Binder design against a DUF2147 domain-containing protein

Target sequence: MKNLFLSFALLLIASFTYAQEIKGKWLTDDGEAIVEIYQSGDKFNGKIVWLKDANDAQGKPLTDQENPDKSKRSKPLIGLLMLTDFKQNNGKWEGGKIYDPSEGKTYKCTMWLENGKLKVRGYVGMFYQTQTWTRK

Starting minibinder sequence: QFDVKKFVLRMYLKFLKKLRKKKKKGYFPFLPILMIMAMIEEEFEKLEPDDEEEKKKFMEDMKELLEFMKKQ

A model of the two together, with the target as the first chain:
């Protein structure tokens, strides 16, 4: 009896820990990109690993052409660092940024999990927009 | 006299048109609502506003626009 309760409690703890994990591949809510989240030390970052339309009409890869830093504008969007500097704090990943290459703009961002889906909330001042990404 | 609501609406239409052109080139914004909000805020700040009532009106009109965009 005592060993069954301990084993059940360990399974519940392990299940809860897994459900709070954001590392891995996430499909954006418009289906246009897959972002892979990974951890480096205490920080979580994310890169674009797939695009639905990865090439222009001439078959060349789409590039970061709107980047404020002109020296970075020839880099492909695939492999681009999109999510940076998130730290886990009480069930949320905070203090990070999301980069949108379509206009070369960076937003403060907070992420959290709801029912196995990743909520991605970007900010402009007090205004925000939240997206829901699905695990892939 | 400066009409804040007319400014916000004019900038919204300008930046919505820009977004549509980007989509035709295959560049889809991840955060289209925030992109528009940020670009309008940048244009307002270029006017170097110093009237607190105009700034308050701007924030109110931006909130109204945000709620409108979320319903689309």
């Amino acid at each position: 009896m005592k060993n069954l309760f301990l084993s059940f409690a360990l399974l519940l703890i392990a299940s809860f820990t897994y459900a709070q994990e954001i590392k891995g591949k996430w499909l954006t809510d418009d289906g246009e990109a897959i972002v892979e989240i990974y951890q480096s030390g205490d920080k979580f970052n994310g890169k674009i690993v797939w695009l639905k339309d990865a090439n222009d009409a001439q078959g060349k890869p789409l590039t970061d052409q709107e980047n404020p830093d002109k020296s970075k504008r020839s880099k492909p969007l695939i492999g681009l660092l999109m999510l940076t500097d998130f730290k886990q704090n009480n069930g949320k990943w905070e203090g990070g940024k999301i980069y949108d290459p379509s206009e070369g703009k960076t937003y403060k961002c907070t992420m959290w999990l709801e029912n196995g889906k990743l909520k991605v909330r970007g900010y402009v001042g007090m205004f925000y927009q939240t997206q829901t990404w699905t695990r892939k | 006299q400066f009409d804040v609501k007319k400014f916000v609406l004019r900038m919204y239409l300008k930046f919505l048109k820009k977004l549509r052109k980007k989509k035709k080139k295959g560049y889809f914004p991840f955060l289209p609502i925030l992109m528009i909000m940020a670009m309008i805020e940048e244009e307002f700040e270029k006017l170097e506003p110093d009237d607190e009532e105009e700034k308050k009106k701007f924030m109110e009109d931006m909130k109204e626009l945000l709620e409108f965009m979320k319903k689309q």

All structures and changes in binding described here were computed, and none was checked by experiment.

Variant 1. With binder Met35 mutated to Ile, binding was likely to be far poorer than for the starting design, which served as the reference. In the binder's second helix, Met35 had rested against target Glu103 and hydrogen bonded through its backbone to target Tyr107. Ile kept the packing but lost the bond, and binder Ala38 and Met39 also lost their packing against the target. A side chain that branches next to the backbone may have unseated this stretch of helix.

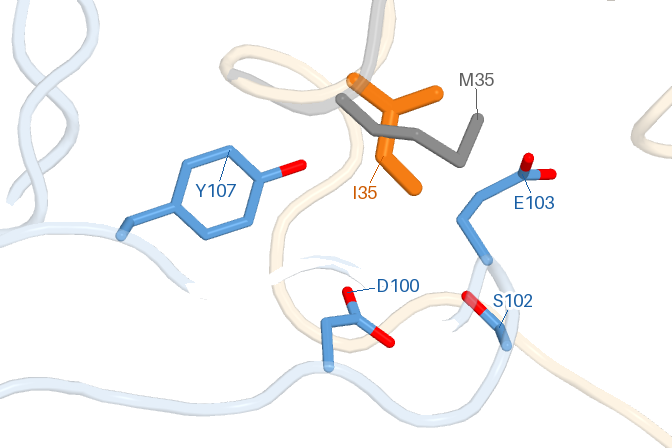
Met35 to Ile is shown with target Asp100, Ser102, Glu103 and Tyr107, with the old side chain gray, the new one orange and the target residues blue. Here and below, any dashes link polar atoms that lie close in one sampled model; the text counts only contacts that most of the models share.

Variant 2. The binder bearing Ala38 to Leu and Glu41 to Asp was predicted to engage the target much less tightly than the reference. Both positions lay in the second helix near target Val124, which Ala38 packed against and Glu41 only grazed. The variant could not be placed reliably on the target. Leu may have been too bulky, and Asp supports a helix less well than Glu, but their effects were not separated.

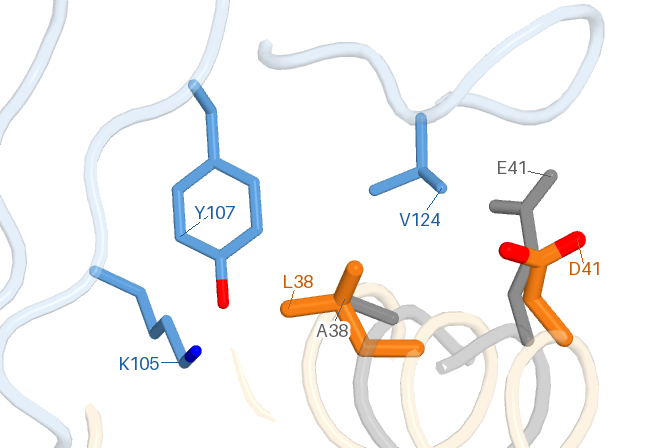
Ala38 to Leu and Glu41 to Asp are shown with target Lys105, Tyr107 and Val124.

Variant 3. With Phe28 to Ile and Phe30 to Val, the binder was predicted to hold the target more firmly, and this variant became the reference. Both mutations lay in the loop between the first two helices. Ile28 still touched target Glu32. Val30 kept the packing on target Met82 and Asp100 and the backbone hydrogen bonds to Asp100 and Gln131, but no longer reached Thr28, Ala33, Ile48 or Pro101. Binder Tyr27 gained a hydrogen bond to target Gln65 and contact with Ser102, which may have offset that loss. Neither mutation could be credited alone.

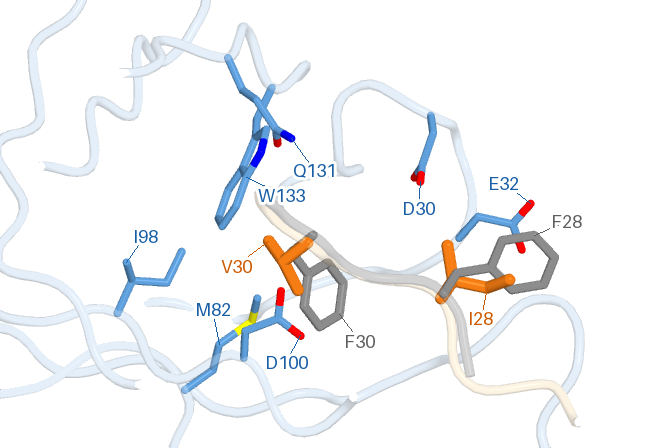
Phe28 to Ile and Phe30 to Val are shown with target Glu32, Met82, Asp100 and Gln131.

Variant 4. In the variant with Leu31 to Ser and Leu34 to Phe, predicted recognition of the target was far poorer. In the binder loop, Leu31 had covered target Ile98, Tyr107, Gln129 and Gln131 and made a backbone hydrogen bond to Asp100, whereas Ser merely brushed the glutamines. In the second helix, Leu34 had nestled among target Tyr107, Gly122, Tyr123, Val124, Tyr128 and Gln129, of which Phe retained only Tyr107 and Gly122. The binder shifted, forming some new contacts but losing the salt bridges from its Lys22. Both Leu side chains probably helped fix its position.

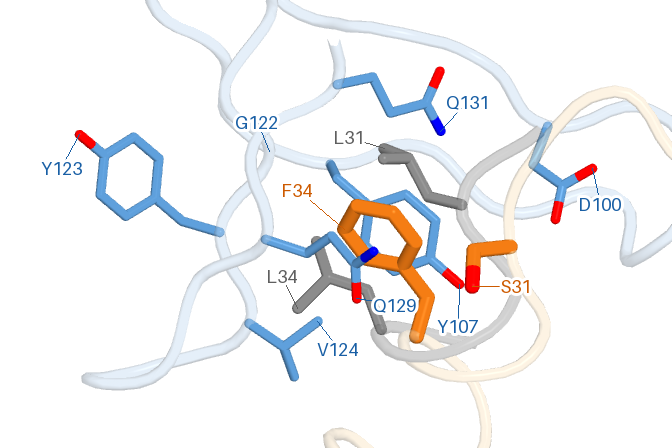
Leu31 to Ser and Leu34 to Phe are shown with target Asp100, Tyr107, Gly122, Gln129 and Gln131.

Variant 5. The variant combining Pro29 to Leu and Leu34 to Phe looked, in prediction, like a much worse binder than the reference. Binder Pro29 had only skimmed target Asp30, Asp100 and Ser102, so its role may have been to shape the loop. No dependable pose emerged. The recurrence of Phe34 suggested that a rigid ring suited the site over the target's strands poorly, although either mutation could have been responsible.

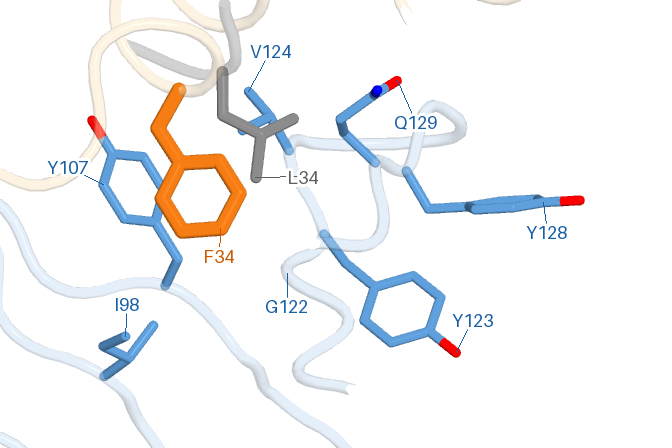
Leu34 to Phe is shown with target Tyr107, Gly122, Val124 and Gln129.

Variant 6. If Leu19 was mutated to Phe, binding was expected to be poorer. Leu19, in the binder's first helix, had scarcely reached target Glu103, and Phe made no consistent target contact. Binder Pro29 and Met39 gained packing on target Ser102 and Glu103, respectively, while binder Met35 lost contact with target Asp100. These mixed changes did not explain the decline.

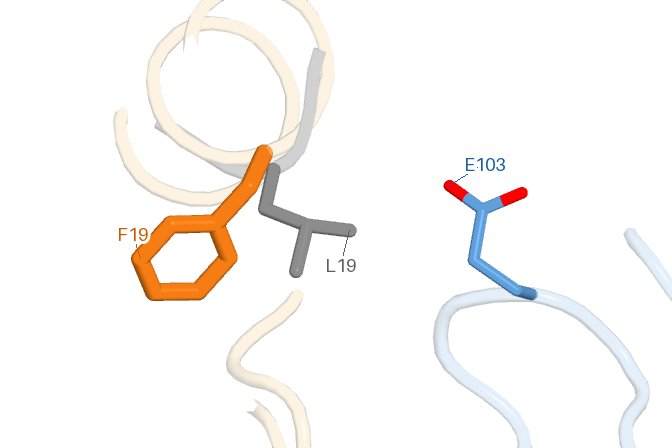
Leu19 to Phe is shown with target Glu103.

Variant 7. The binder bearing Val30 to Phe and Leu31 to Ser was computed to engage the target far less tightly than the reference. These loop positions had both hydrogen bonded through the backbone to target Asp100, and the variant had no trustworthy placement. Because the starting design had accommodated Phe30, the likelier cause was Ser31, which is too small and polar to replace Leu against target Ile98 and Tyr107.

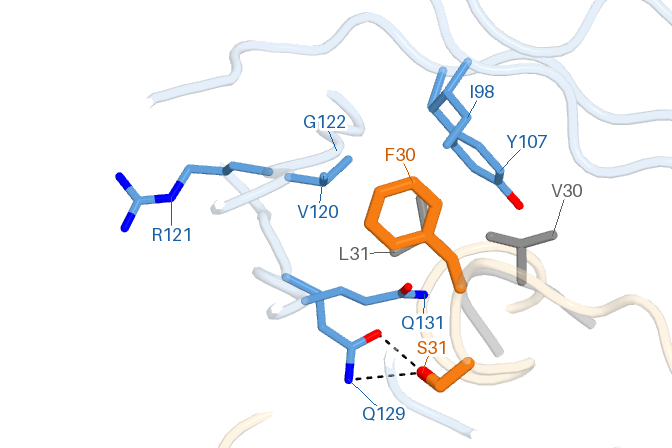
Val30 to Phe and Leu31 to Ser are shown with target Ile98, Tyr107, Gln129 and Gln131.

Variant 8. With Met37 to Tyr and Ala38 to Val, the modelled binder held the target less firmly. In the second helix, Tyr37 kept contact with target Phe127 and also reached Val124, which binder Val38 still touched. Binder Lys22 gained packing on target Glu103, but binder Met35 lost its contact with target Asp100. The added bulk may have nudged the helix out of place.

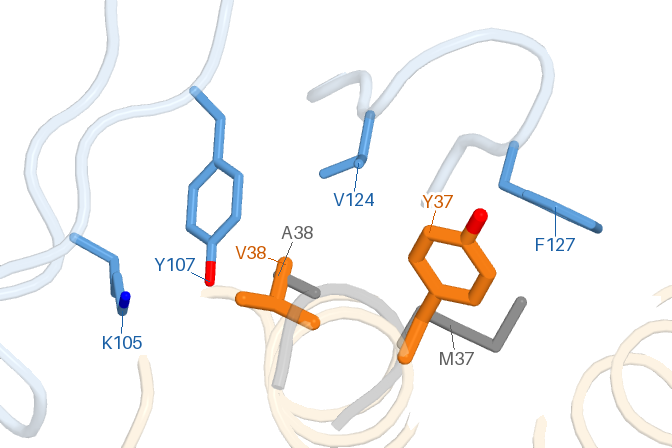
Met37 to Tyr and Ala38 to Val are shown with target Lys105, Tyr107, Val124 and Phe127.

Variant 9. The Gly26 to Ala variant was predicted to be a far worse binder than the reference. Gly26 lay in the binder loop, in marginal contact with target Leu62, yet replacing it left no reliable pose. Gly allows backbone angles that other residues disfavor, so the loop may have needed it to turn and present the residues that followed.

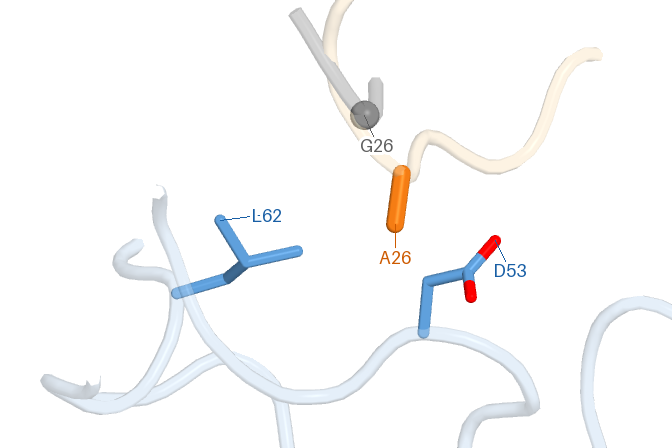
Gly26 to Ala is shown with target Asp53 and Leu62.

Variant 10. In the variant with Leu34 to Tyr and Met62 to Leu, computed recognition was much poorer. Binder Leu34 had fitted against target Tyr107, Gly122 and nearby strand residues, while Met62, in the binder's third helix, had touched target Phe127. The resulting pose was uncertain. Another aromatic ring at position 34 was a more plausible cause than the conservative mutation at 62, though this was not isolated.

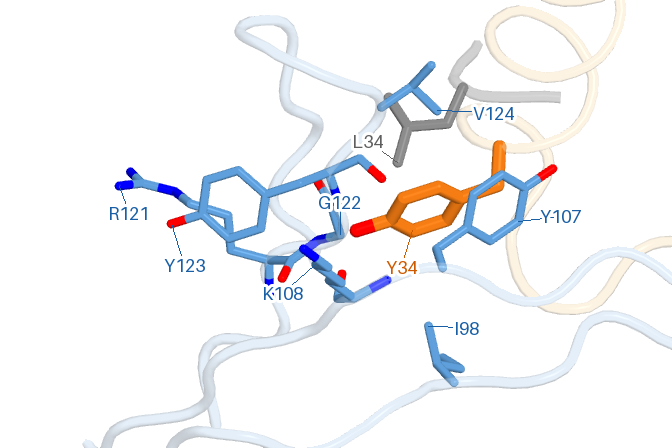
Leu34 to Tyr is shown on the reference pose with target Ile98, Tyr107, Gly122 and Val124.

Variant 11. If Pro29 alone was mutated to Leu, binding was likely to be far poorer. This mutation was enough to leave the binder without a dependable placement, so the result of variant 5 did not require Phe34. Since Pro29 hardly touched the target, its value probably lay in restraining the loop backbone.

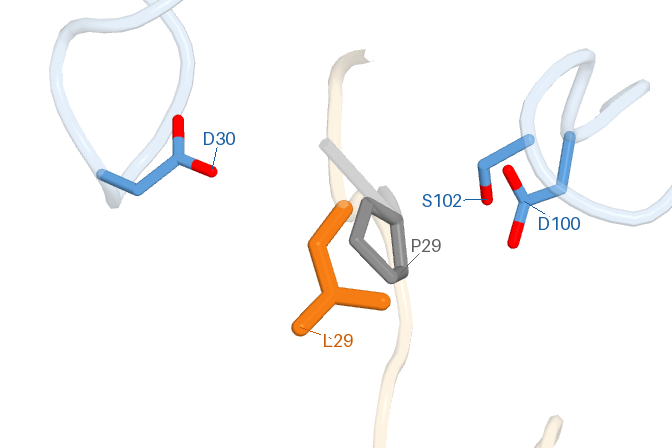
Pro29 to Leu is shown with target Asp30, Asp100 and Ser102.

Variant 12. The binder bearing Leu19 to Gln and Met35 to Asn was predicted to engage the target more tightly than the reference, and replaced it. Met35 had simply lain against target Asp100 and Glu103. Asn stayed against Glu103 and hydrogen bonded to target Asp100, Ser102 and Tyr107, with a backbone bond to Tyr107 as well. A short amide that both donates and accepts hydrogen bonds appeared to suit this polar patch better than Met or Ile. Binder Gln19 made no lasting target contact, but a contribution from it could not be excluded.

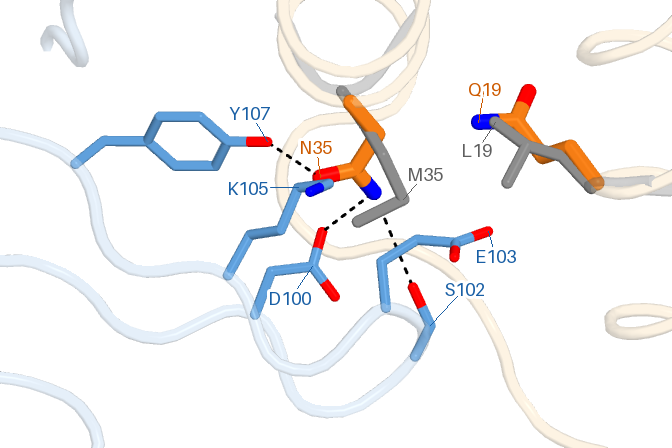
Leu19 to Gln and Met35 to Asn are shown with target Asp100, Ser102, Glu103 and Tyr107.

Variant 13. With Leu34 to Phe alone, the binder was expected to hold the target much less firmly. Leu34 had made a backbone hydrogen bond to target Tyr107 and packed between it and the strands bearing Gly122 and Gln129. Phe gave no reliable pose. This isolated the cost of the ring and suggested that the site needed the size and shape of Leu as well as its hydrophobicity.

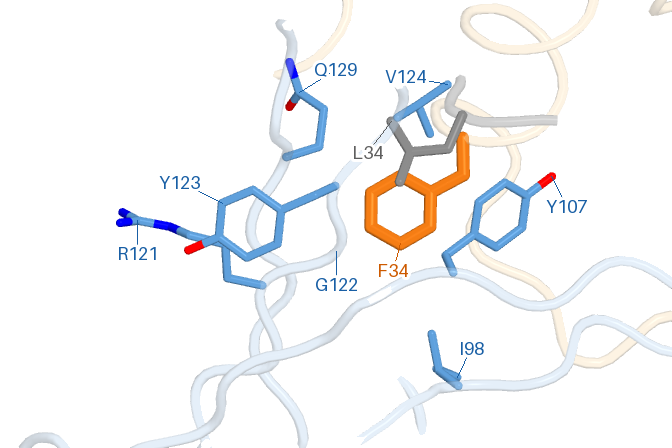
Leu34 to Phe is shown with target Tyr107, Gly122, Tyr123, Val124 and Gln129.

Variant 14. In the variant with Leu31 to Arg and Met37 to Lys, predicted recognition was far poorer. Binder Leu31 had packed against target Ile98, Tyr107 and Gln131, and binder Met37 against target Phe127. The variant could not be positioned with confidence. Burying charged side chains against these largely hydrophobic surfaces was probably costly, though each mutation's share was unknown.

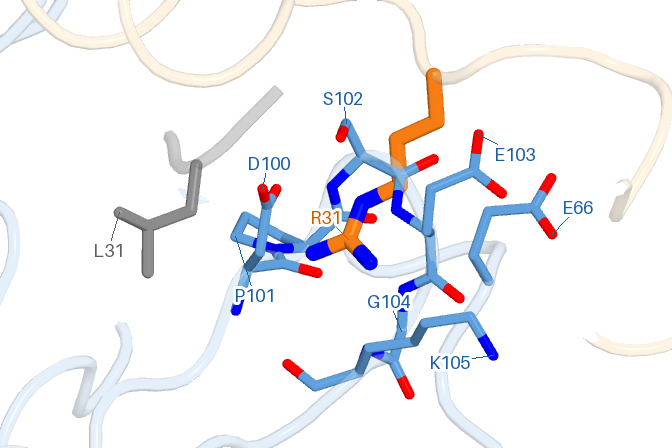
Leu31 to Arg is shown on the reference pose with target Glu66, Asp100, Ser102 and Glu103.

Variant 15. The Lys22 to Asn variant looked, by computation, like neither a better nor a worse binder than the reference, which was retained. From the first helix, Lys22 had formed salt bridges with target Glu66 and Glu103 and a hydrogen bond to the backbone of Ser102. Asn replaced these with a hydrogen bond to Glu103, alongside small packing changes elsewhere. The salt bridges may have added little, as often happens where water competes for the charges.

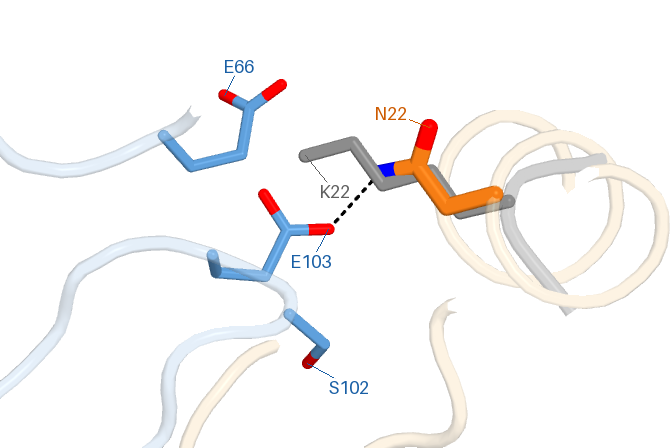
Lys22 to Asn is shown with target Glu66, Ser102 and Glu103.

Variant 16. If Val30 was returned to Phe, binding was expected to be better, and this variant became the reference. Phe kept the contacts of Val and regained target Thr28, Ala33, Ile48 and Pro101, although binder Leu31 lost contact with target Gln131. The ring apparently filled a hydrophobic pocket that Val only partly occupied. This pointed to Ser31 as the liability in variant 7 and hinted that Ile28 had helped in variant 3, though the backgrounds differed.

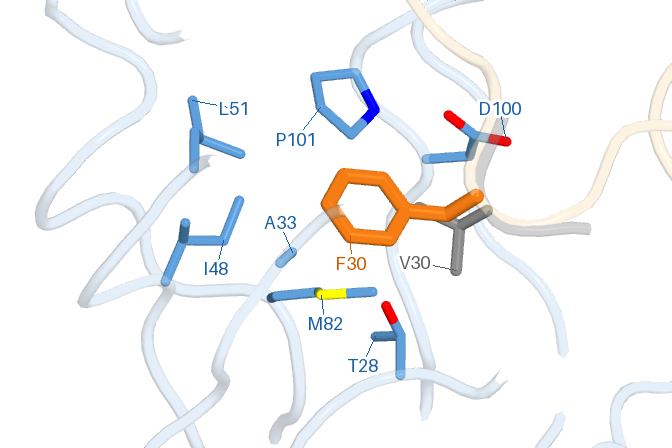
Val30 to Phe is shown with target Thr28, Ala33, Ile48, Met82 and Pro101.

Variant 17. The binder bearing Pro29 to Leu and Leu31 to Glu was predicted to engage the target far less tightly than the reference. The binder moved, and Leu29 took up contacts with target Met82, Ile98, Asp100 and Gln131 that had belonged to binder Phe30 and Leu31. Glu31 lay against target Gln129, without the former packing on Ile98 and Tyr107 or the backbone bond to Asp100. The loop seemed to have slipped out of register, perhaps because it had lost its Pro restraint and gained a charge at a hydrophobic position.

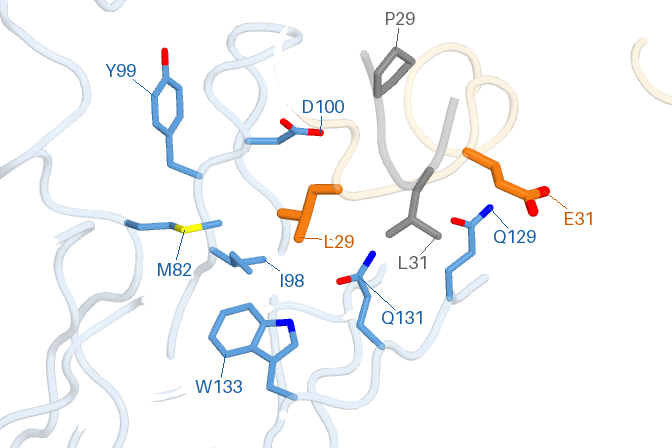
Pro29 to Leu and Leu31 to Glu are shown with target Met82, Ile98, Asp100, Gln129 and Gln131, with the reference binder laid onto the variant's pose.

The best design was variant 16, which differed from the start by Leu19 to Gln, Phe28 to Ile and Met35 to Asn. It was predicted to bind far better than the starting design, and its interface was modelled with confidence.

Final sequence: QFDVKKFVLRMYLKFLKKQRKKKKKGYIPFLPILNIMAMIEEEFEKLEPDDEEEKKKFMEDMKELLEFMKKQ

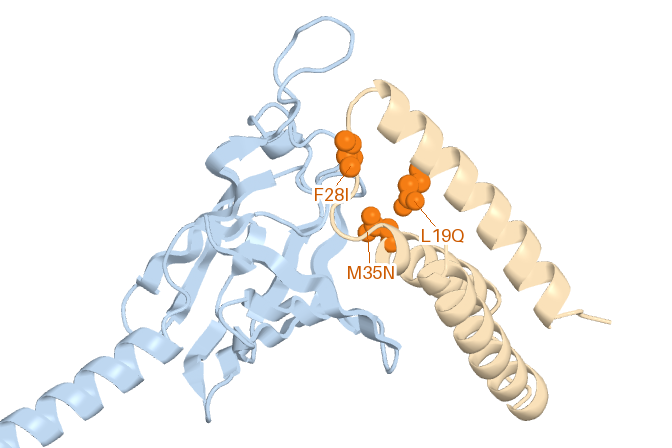
The final complex is shown with the target pale blue, the binder pale orange and the side chains that differ from the start as orange spheres.

The predictions favored an interface carried by the binder's loop and second helix. They preferred aromatic Phe30 in the pocket around target Ile48 and Met82, aliphatic Leu31 against target Ile98 and Tyr107, and Leu34 over target Gly122. A small hydrogen-bonding side chain, Asn35, appeared to suit target Asp100, Ser102 and Tyr107, though it was tested only with Gln19. Binder Gly26 and Pro29 were worth keeping, probably for loop shape, whereas the charge of Lys22 was dispensable. The predictions disfavored Phe at binder positions 19 and 34 and Ile at 35. On the weaker evidence of paired mutations, they also argued against Tyr at 34, polar or charged residues at 31, and added bulk or charge around 37 and 38.